# Mutating an antibody Fv against an Arm DNA-binding domain

The surface covered by this antibody is mostly β-strands and their adjoining loops, where lysines and arginines surround a patch of glycines and hydrophobic side chains. It belongs to an Arm DNA-binding domain-containing protein from Pseudomonadota, and the sequence here may be just one domain of it.

Target: MKPNKLSDGGGLFLLIQSEDSKLWRQAYRFDGKQKLLSLGPYPQTSLSDARIARDANKKLLAQGIDPSAQRKLDRKSSQLSRLST

Starting Fv: VH: QVQLQESGPGLVKPSETLSLTCTVSGYSISSEVGWGWIRQPPGKGLEWIGSILFGEWIDYNPSLKTRVTISVDTSKNQFSLKLSSVTAADTAVYYCARGDISDDDDTDEFGYYPDIWGQGTMVTVSS VL: QSALTQPPSASGSPGQSVTISCTGTSSNIGGYNYVSWYQQHPGKAPKLMIYEVSKRPSGVPDRFSGSKSGNTASLTVSGLQAEDEADYYCSSRTSNGVYVFGGGTKLTVL

In silico complex, binder last:
């Protein structure tokens, strides 16, 4: 069976894979590419949390920053910090 | 049951605007990922006209881009096609469709495809 | 004219297998996994048979299968039946978000 998707606008949607697997995703465009970013599982990530994340990512996009690239940089910085201790 | 139904004039004069509406029943147009228009000239293949994803990303076939407008009316649960300055070459069966996106495990990109189609409506451009 | 090239026709006898090819470039097929296949009977709307290269929607028989290698996608119809006689279209997106169809293949069941 094909997974169901429920859109909330601005590229945000809930991917319903099963009763026990629901994932927030955000579709966006950057440098002419159509991209998809995971925002976390439902209900551990609420609708309001997902909307906050979507809007934060839209602000990054307005600044010319790819949210996916920014997330990778933030993870790398955190890993380097742990190694320096 | 989920249904898409095209409506509009079946005959359009040259140089005028072709205008079609797709009425969606069985689910809310604003809660779905995407919507699109495809046409097929008699005896010929399928041609994508354009799509709207997530209510805000509109893409058009480059060969039609200067003449085509796709719009959504959420209050009527409808989306529409306008194709201006028509000629006999625009004679075709016009389909509306629900679109969905594909995830690619190897990249963070996604693809679009029509998955549910209306039954189509024939539009003839003739004097 | 199509960016995706299909043979104009294919044929097979009942019970046999037929493979229909769809050839593009790295910018539409080779670099992506977004190939779809549509079946169209005369006077009817297209029906989605395959999405994401090889996945079948609910209600499509498993004798329809899809694959790709390099810039060529393939639809295989096994156990060929009379009702499989139809036109078949491949499709994909391009790198700039444009959606394209192949030129179509008329499958005849002999």
């Amino acid at each position: 069976m094909k997974p169901n998707k429920l859109s909330d606008g601005g590229g945000l949607f809930l991917l319903i894979q099963s009763e026990d697997s629901k994932l927030w995703r955000q579709a966006y465009r950057f440098d002419g590419k159509q991209k998809l970013l995971s925002l976390g599982p439902y209900p551990q990530t609420s609708l309001s949390d997902a909307r906050i994340a979507r809007d934060a990512n839209k602000k990054l996009l307005a600044q010319g920053i790819d949210p996916s690239a920014q997330r990778k940089l933030d993870r790398k910085s955190s890993q380097l910090s742990r190694l320096s201790t | 049951q989920v249904q898409l139904q095209e409506s509009g004039p079946g005959l359009v004069k040259p140089s005028e605007t072709l205008s079609l509406t797709c009425t969606v029943s069985g689910y809310s147009i604003s809660s779905e990922v995407g919507w699109g228009w495809i046409r097929q000239p008699p005896g010929k293949g399928l041609e994508w006209i354009g799509s709207i994803l997530f209510g805000e990303w509109i893409d058009y076939n480059p060969s039609l881009k200067t003449r085509v407008t796709i719009s959504v009316d959420t209050s009527k649960n409808q989306f529409s096609l306008k194709l201006s300055s028509v000629t006999a070459a625009d004679t075709a069966v016009y389909y509306c469709a629900r679109g969905d996106i594909s995830d690619d495990d190897d990249t963070d990109e996604f693809g679009y495809y029509p998955d549910i189609w209306g039954q189509g409506t024939m539009v003839t451009v003739s004097s | 004219q199509s960016a995706l090239t299909q043979p104009p026709s294919a044929s097979g006898s009942p019970g046999q297998s037929v493979t229909i090819s769809c050839t593009g470039t790295s910018s539409n097929i080779g670099g992506y996994n977004y190939v779809s296949w549509y079946q169209q009977h005369p006077g009817k709307a297209p029906k989605l048979m395959i999405y994401e290269v090889s996945k079948r929607p609910s209600g499509v028989p498993d004798r329809f299968s899809g694959s790709k290698s390099g810039n060529t996608a393939s639809l295989t119809v096994s156990g060929l039946q009379a009702e499989d006689e139809a036109d078949y279209y491949c499709s994909s997106r391009t790198s700039n978000g444009v959606y394209v169809f192949g030129g179509g293949t008329k499958l005849t069941v002999l």

Every structure and binding effect below is a computed prediction, plausible but never measured. Antibody residues are labelled heavy or light, and unlabelled residues belong to the target. Numbering is sequential along each chain and follows no antibody scheme. Each candidate was made from, and compared with, the parent sequence, meaning the best design up to that point.

Candidate 1. Heavy S30I + heavy F54Q + light Y51R was predicted to weaken binding greatly, and the antibody could not be placed reliably. In the parent sequence, heavy F54 in CDR-H2 had rested against G11, F13 and A27, framework residue light Y51 had leaned on K2, and heavy S30 in CDR-H1 had grazed S7. Trading aromatic rings for polar side chains probably cost packing, but no single mutation could be blamed.

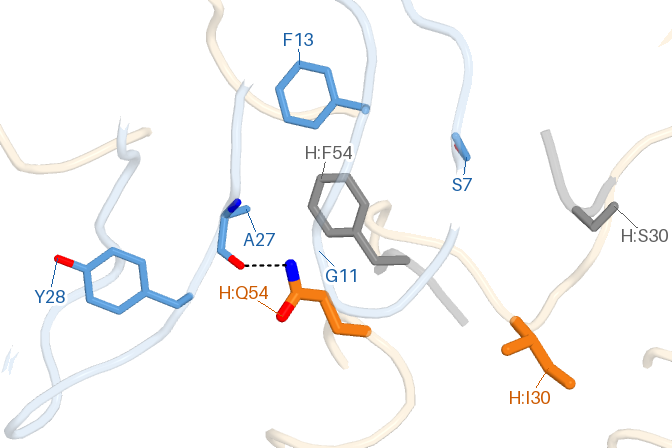
Heavy F54Q + heavy S30I, with old side chains in gray, new ones in orange and target residues S7, G11, F13, A27 and Y28 in blue. The close-ups each come from a single predicted structure, whose polar contacts are dashed; some don't hold up in repeat predictions, and the text doesn't count them.

Candidate 2. Heavy D100S, in CDR-H3, was predicted to weaken binding. The aspartate had formed salt bridges with K2 and K5, whereas serine found no lasting partner. The antibody shifted, gaining contacts with Q34 and L36 but losing others with K5, S7 and G11. The negative charge seemed to help hold it in position.

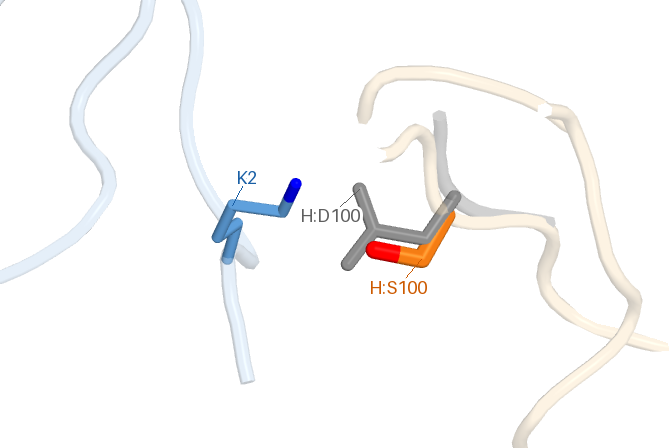
Heavy D100S near target K2, with the old binder laid onto the new pose.

Candidate 3. Heavy S31K, in CDR-H1, left predicted binding about the same. Serine and lysine made the same backbone-to-backbone hydrogen bond with S7. Such a bond uses no side-chain atoms, which probably explained the tolerance.

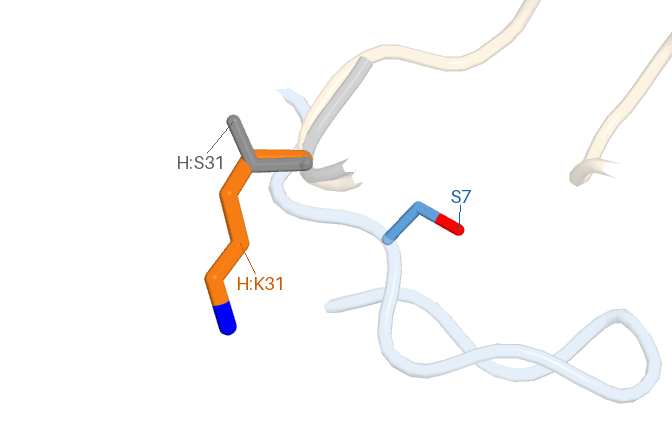
Heavy S31K beside target S7.

Candidate 4. Heavy E32Y, next along that loop, made no appreciable difference to predicted binding. Glutamate had skimmed K5 and S7, and tyrosine only skimmed N4 and K5. The ring apparently found nowhere to settle.

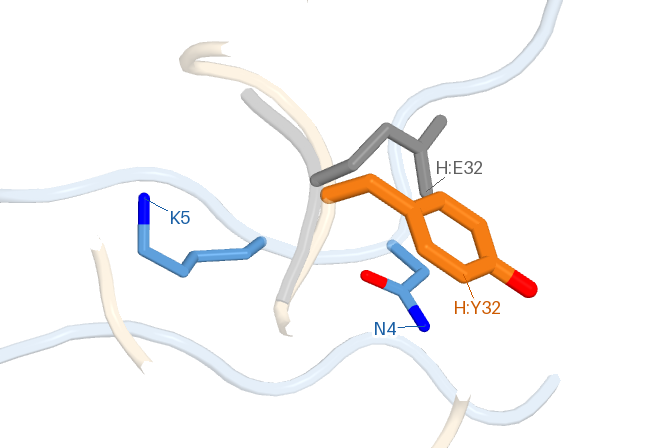
Heavy E32Y near target N4 and K5, with the old binder overlaid on the new pose.

Candidate 5. With heavy E109D, in CDR-H3, predicted binding held roughly steady. The shorter residue exchanged packing against K33 for a main-chain hydrogen bond with Q34. Meanwhile, heavy D103 lost its packing against L36, and heavy D108 lost its packing against K35 and its backbone bond with L36. Gain and losses may have cancelled.

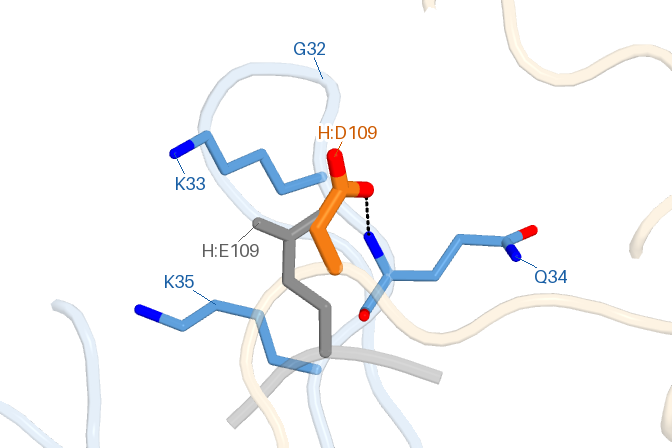
Heavy E109D alongside target G32, K33, Q34 and K35.

Candidate 6. Heavy E32L was predicted to strengthen binding and entered the parent sequence. Where glutamate had hardly engaged the target, leucine settled against P3, as did heavy Y27, and heavy D103 reached L15. K2 lost its salt bridges with heavy D100 and heavy D115, but also its unfavorable closeness to the positive heavy R98. Since tyrosine had removed the same charge without benefit, leucine's fit against the nonpolar proline ring was the likelier explanation.

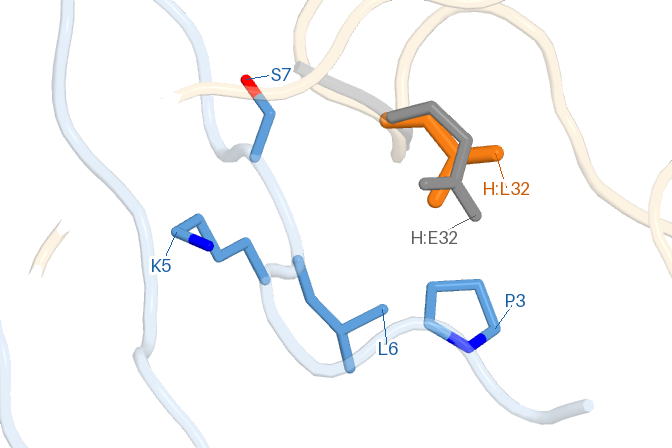
Heavy E32L with target P3, K5, L6 and S7.

Candidate 7. Heavy D100R was predicted to weaken binding sharply. The salt bridge with K5 vanished, and arginine merely brushed Q17. The antibody moved, bringing heavy D108 to S68 while CDR-H1 lost its hold on P3 and S7. Together with the serine result, this suggested that the position needed an acid to complement K5.

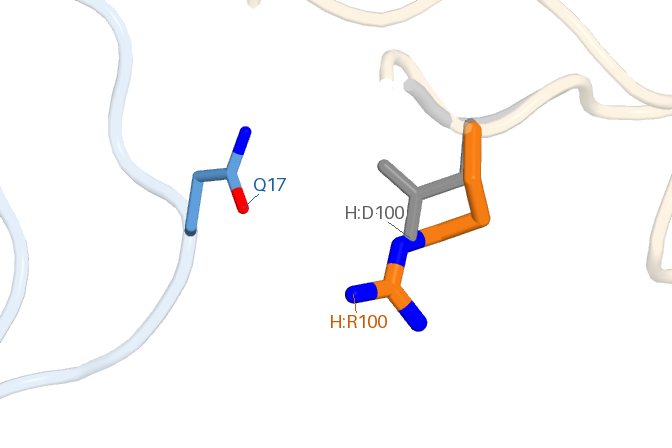
Heavy D100R near target Q17, with the old binder superimposed on the new pose.

Candidate 8. Heavy D59E + heavy D105S + heavy F110L was predicted to weaken binding severely, leaving no trustworthy model of the complex. Heavy D59 in CDR-H2 had paired with R29. In CDR-H3, heavy D105 had scarcely reached R25, while heavy F110 had covered A27, Q34, K35 and L36. A smaller hydrophobic side chain or a misaligned salt bridge could have contributed, but their effects were not separated.

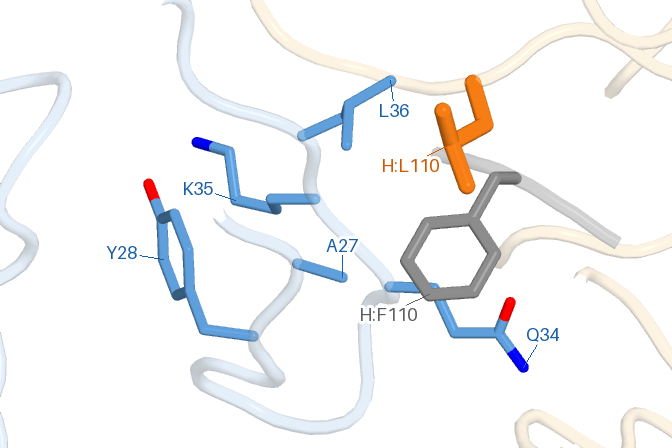
Heavy F110L with target A27, Y28, Q34, K35 and L36.

Candidate 9. Heavy R98V, at the base of CDR-H3, was predicted to be roughly neutral. Arginine had made only glancing contact with P3, and valine made no steady contact. With the nearby positive charge of K2 already out of the way, there was presumably little repulsion left to relieve.

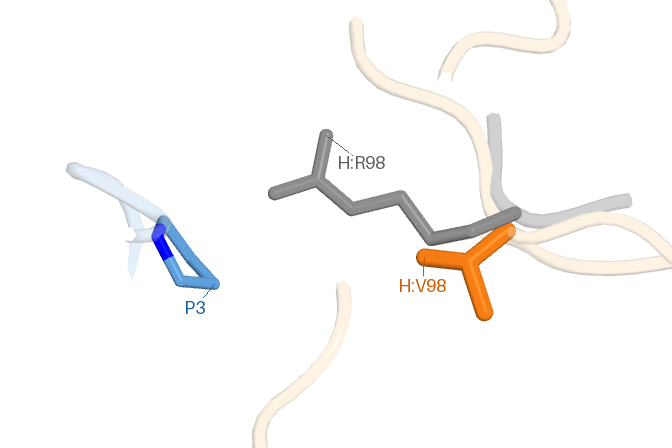
Heavy R98V near target P3.

Candidate 10. Heavy F110W was predicted to strengthen binding and was carried forward with heavy E32L. Tryptophan kept the phenylalanine's packing and its backbone bonds with Q34, extended to R29, and added hydrogen bonds to the backbone of Y28 and K35. Elsewhere, heavy E109 met Q34 and heavy D103 left L15. The indole probably suited these strands because it offers both a broader surface and an NH donor, which phenylalanine lacks.

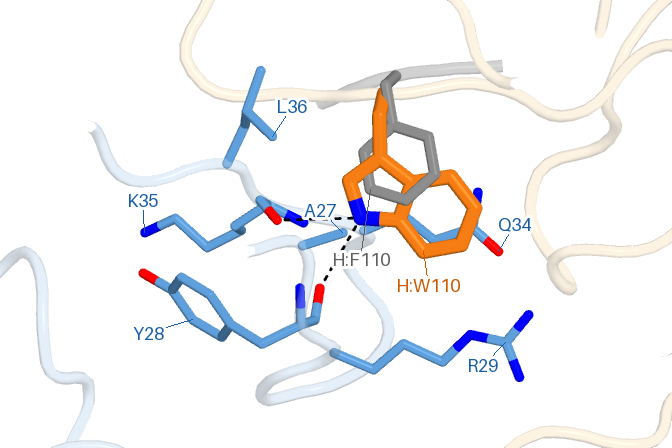
Heavy F110W among target A27, Y28, R29, Q34, K35 and L36.

Candidate 11. Heavy I101Y, in CDR-H3, was predicted to weaken binding greatly. Tyrosine still lay against K5 and F13, and heavy E56 gained contact with G10, but the isoleucine's backbone hydrogen bond to K5 was gone. The larger ring may have displaced the main chain, although the contacts did not fully explain so large a loss.

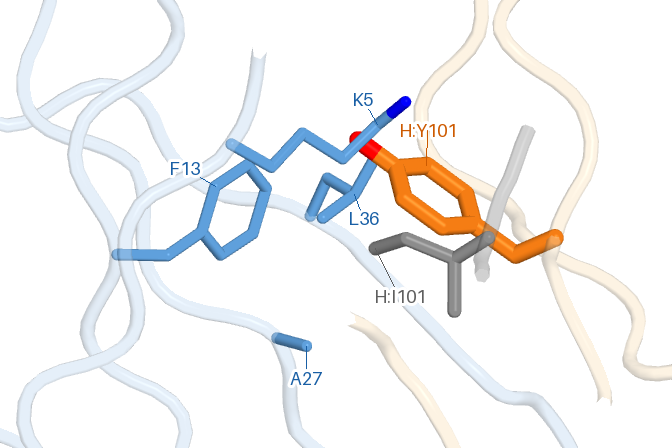
Heavy I101Y with target K5, F13, A27 and L36.

Candidate 12. Heavy S31D + heavy W57M + light R93D was predicted to strengthen binding, and all three mutations joined the parent sequence. Heavy D31 kept the backbone bond with S7. In CDR-H2, heavy W57 had pressed against A27, Y28 and R29, which methionine touched only lightly, while heavy F54 gained a backbone bond with G10 and heavy E56 nestled against that glycine. In CDR-L3, light D93 hydrogen-bonded to Q34, where arginine had simply rested, and heavy E109 lost its packing there. Methionine may have let its loop settle closer, and aspartate may have better suited this basic surface, but the candidate did not distinguish these ideas.

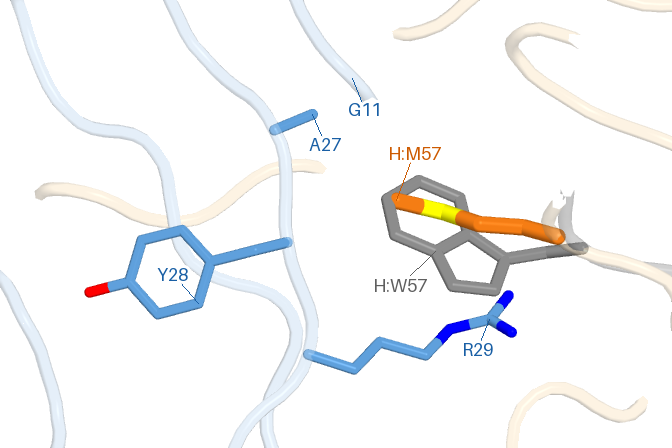
Heavy W57M beside target G11, A27, Y28 and R29.

Candidate 13. Heavy W110L was predicted to weaken binding. Leucine retained packing with Q34 and L36 but lost A27, R29, K35 and the tryptophan's hydrogen bonds. Heavy F54 also lost its bond with G10, and new packing by heavy M57 and heavy D108 did not compensate. Leucine appeared too small to span the site.

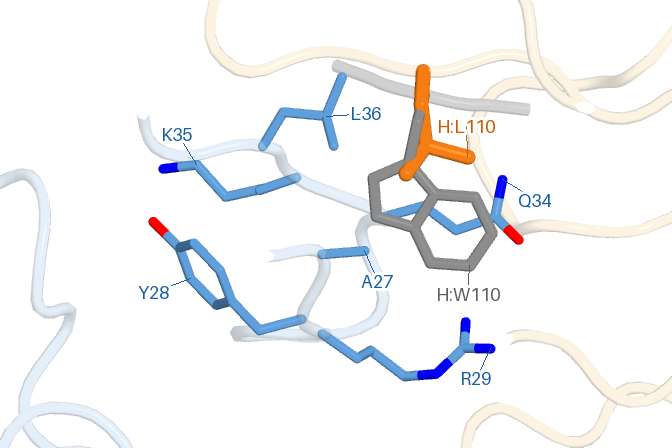
Heavy W110L among target A27, Y28, R29, Q34, K35 and L36.

Candidate 14. Heavy E56Q + heavy D103S + heavy D108N had little net effect on predicted binding. In CDR-H2, heavy Q56 replaced a salt bridge to K58 with a hydrogen bond and drew away from G10. In CDR-H3, heavy S103 gave up the salt bridge with R25 and close packing with L36, while heavy N108 kept its backbone bond with L36. These acids seemed less important than heavy D100.

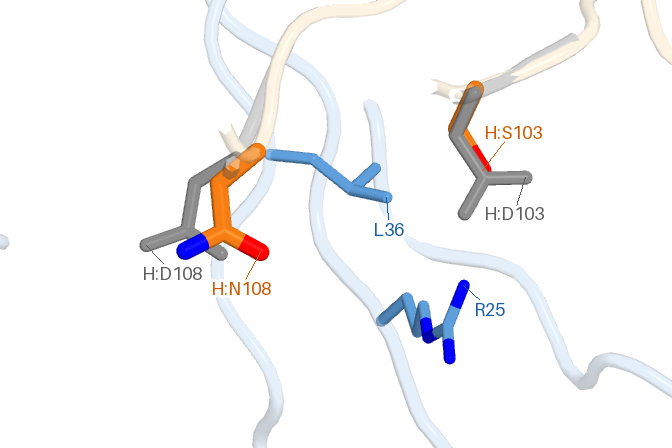
Heavy D103S + heavy D108N near target R25 and L36.

Candidate 15. Heavy F54G + heavy W110G + light S95D was predicted to weaken binding drastically, and no dependable pose emerged. Light S95 in CDR-L3 had only grazed G32, but the heavy-chain rings had covered G11, F13, A27, R29 and Q34 through L36. Replacing them with flexible glycines probably emptied the core of the interface, though the individual costs remained unknown.

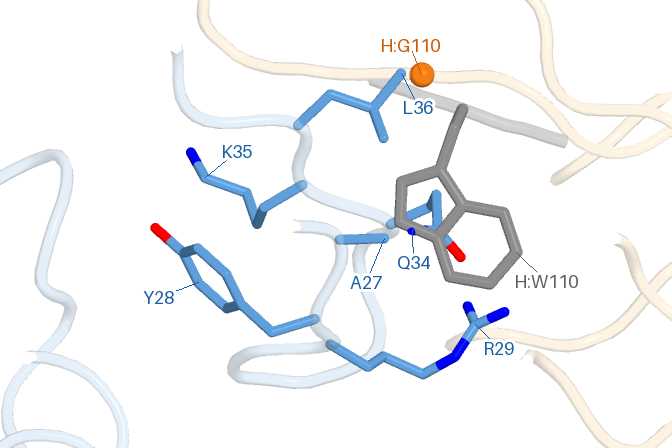
Heavy W110G with target A27, Y28, R29, Q34, K35 and L36.

Candidate 16. Light G97I, in CDR-L3, left predicted binding essentially unchanged. Isoleucine fitted against R29 and Q34, which glycine had hardly reached, and heavy M57 also closed on R29. The contacts did not explain why this extra packing brought no benefit.

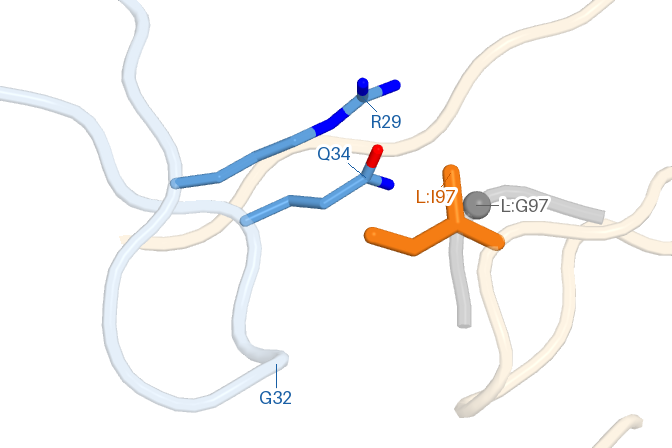
Light G97I beside target R29, G32 and Q34.

Candidate 17. Heavy D31S, a return to the starting residue, was predicted neither to strengthen nor to weaken binding appreciably. The backbone bond with S7 persisted, as it had with lysine. The gain in candidate 12 therefore probably came from heavy W57M, light R93D or both.

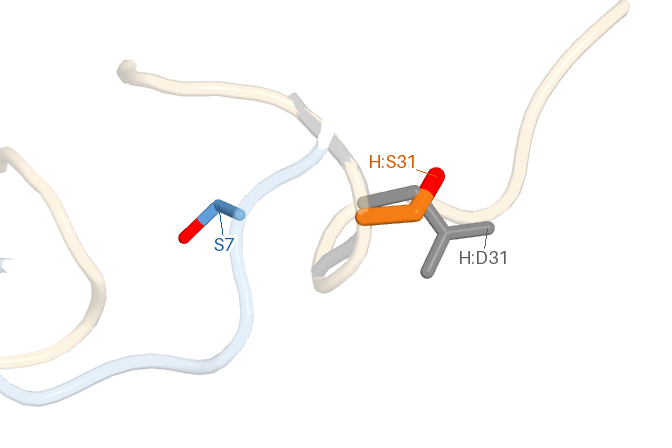
Heavy D31S next to target S7.

Candidate 18. After heavy E109W, predicted binding stayed much as it was. Glutamate had been in loose contact with Q34, K35 and L36, whereas tryptophan lay against K33. As aspartate had also been tolerated, this side chain seemed to contribute little.

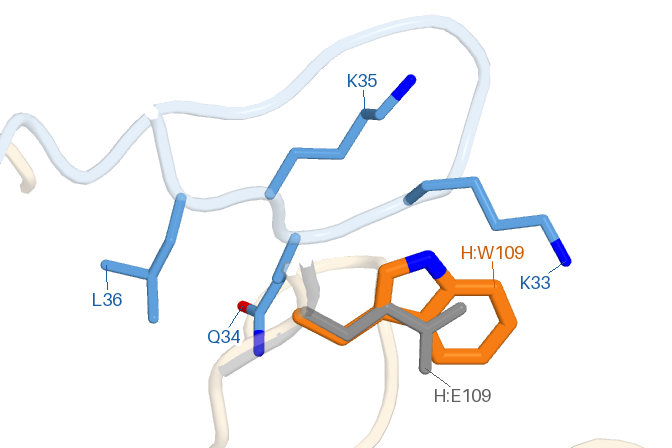
Heavy E109W alongside target K33, Q34, K35 and L36.

The best design overall was candidate 12, carrying heavy S31D + heavy E32L + heavy W57M + heavy F110W + light R93D. Together, these mutations were predicted to strengthen binding greatly over the starting Fv, and the interface was modelled with confidence.

Final Fv: VH: QVQLQESGPGLVKPSETLSLTCTVSGYSISDLVGWGWIRQPPGKGLEWIGSILFGEMIDYNPSLKTRVTISVDTSKNQFSLKLSSVTAADTAVYYCARGDISDDDDTDEWGYYPDIWGQGTMVTVSS VL: QSALTQPPSASGSPGQSVTISCTGTSSNIGGYNYVSWYQQHPGKAPKLMIYEVSKRPSGVPDRFSGSKSGNTASLTVSGLQAEDEADYYCSSDTSNGVYVFGGGTKLTVL

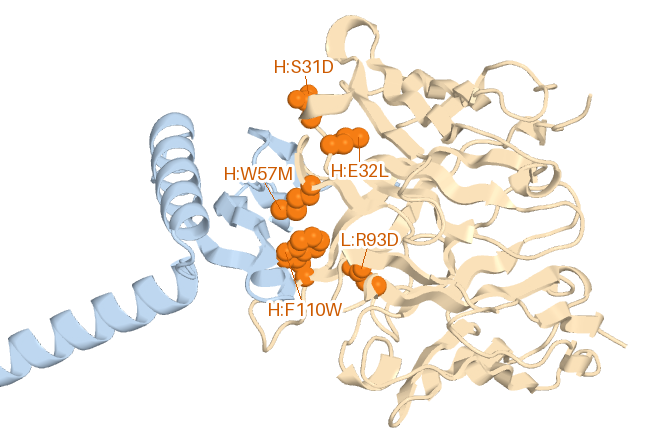
The whole final complex, with the target in pale blue, the binder in pale orange and side chains that differ from the start as orange spheres.

Against this target, the predictions favored a hydrophobic core secured by backbone hydrogen bonds. At heavy 110, tryptophan did better than phenylalanine or leucine, reaching from A27 and R29 across to Q34, K35 and L36. Heavy 101 preferred isoleucine to tyrosine against K5 and F13, heavy 32 preferred leucine against P3, and heavy 100 preferred aspartate facing K5. The ring of heavy F54 and the salt bridge from heavy D59 to R29 also looked worth keeping, although they were changed only in combinations. Heavy M57 and light D93 were likewise favored only as part of a set.

The predictions argued against shrinking heavy 110, placing a bulky ring at heavy 101, or removing or reversing the charge at heavy 100. Heavy 31, 98 and 109 and light 97 accepted the mutations tried without benefit, as did heavy 56, 103 and 108 when changed together. On this surface, an extra contact or salt bridge did not by itself mean stronger predicted binding.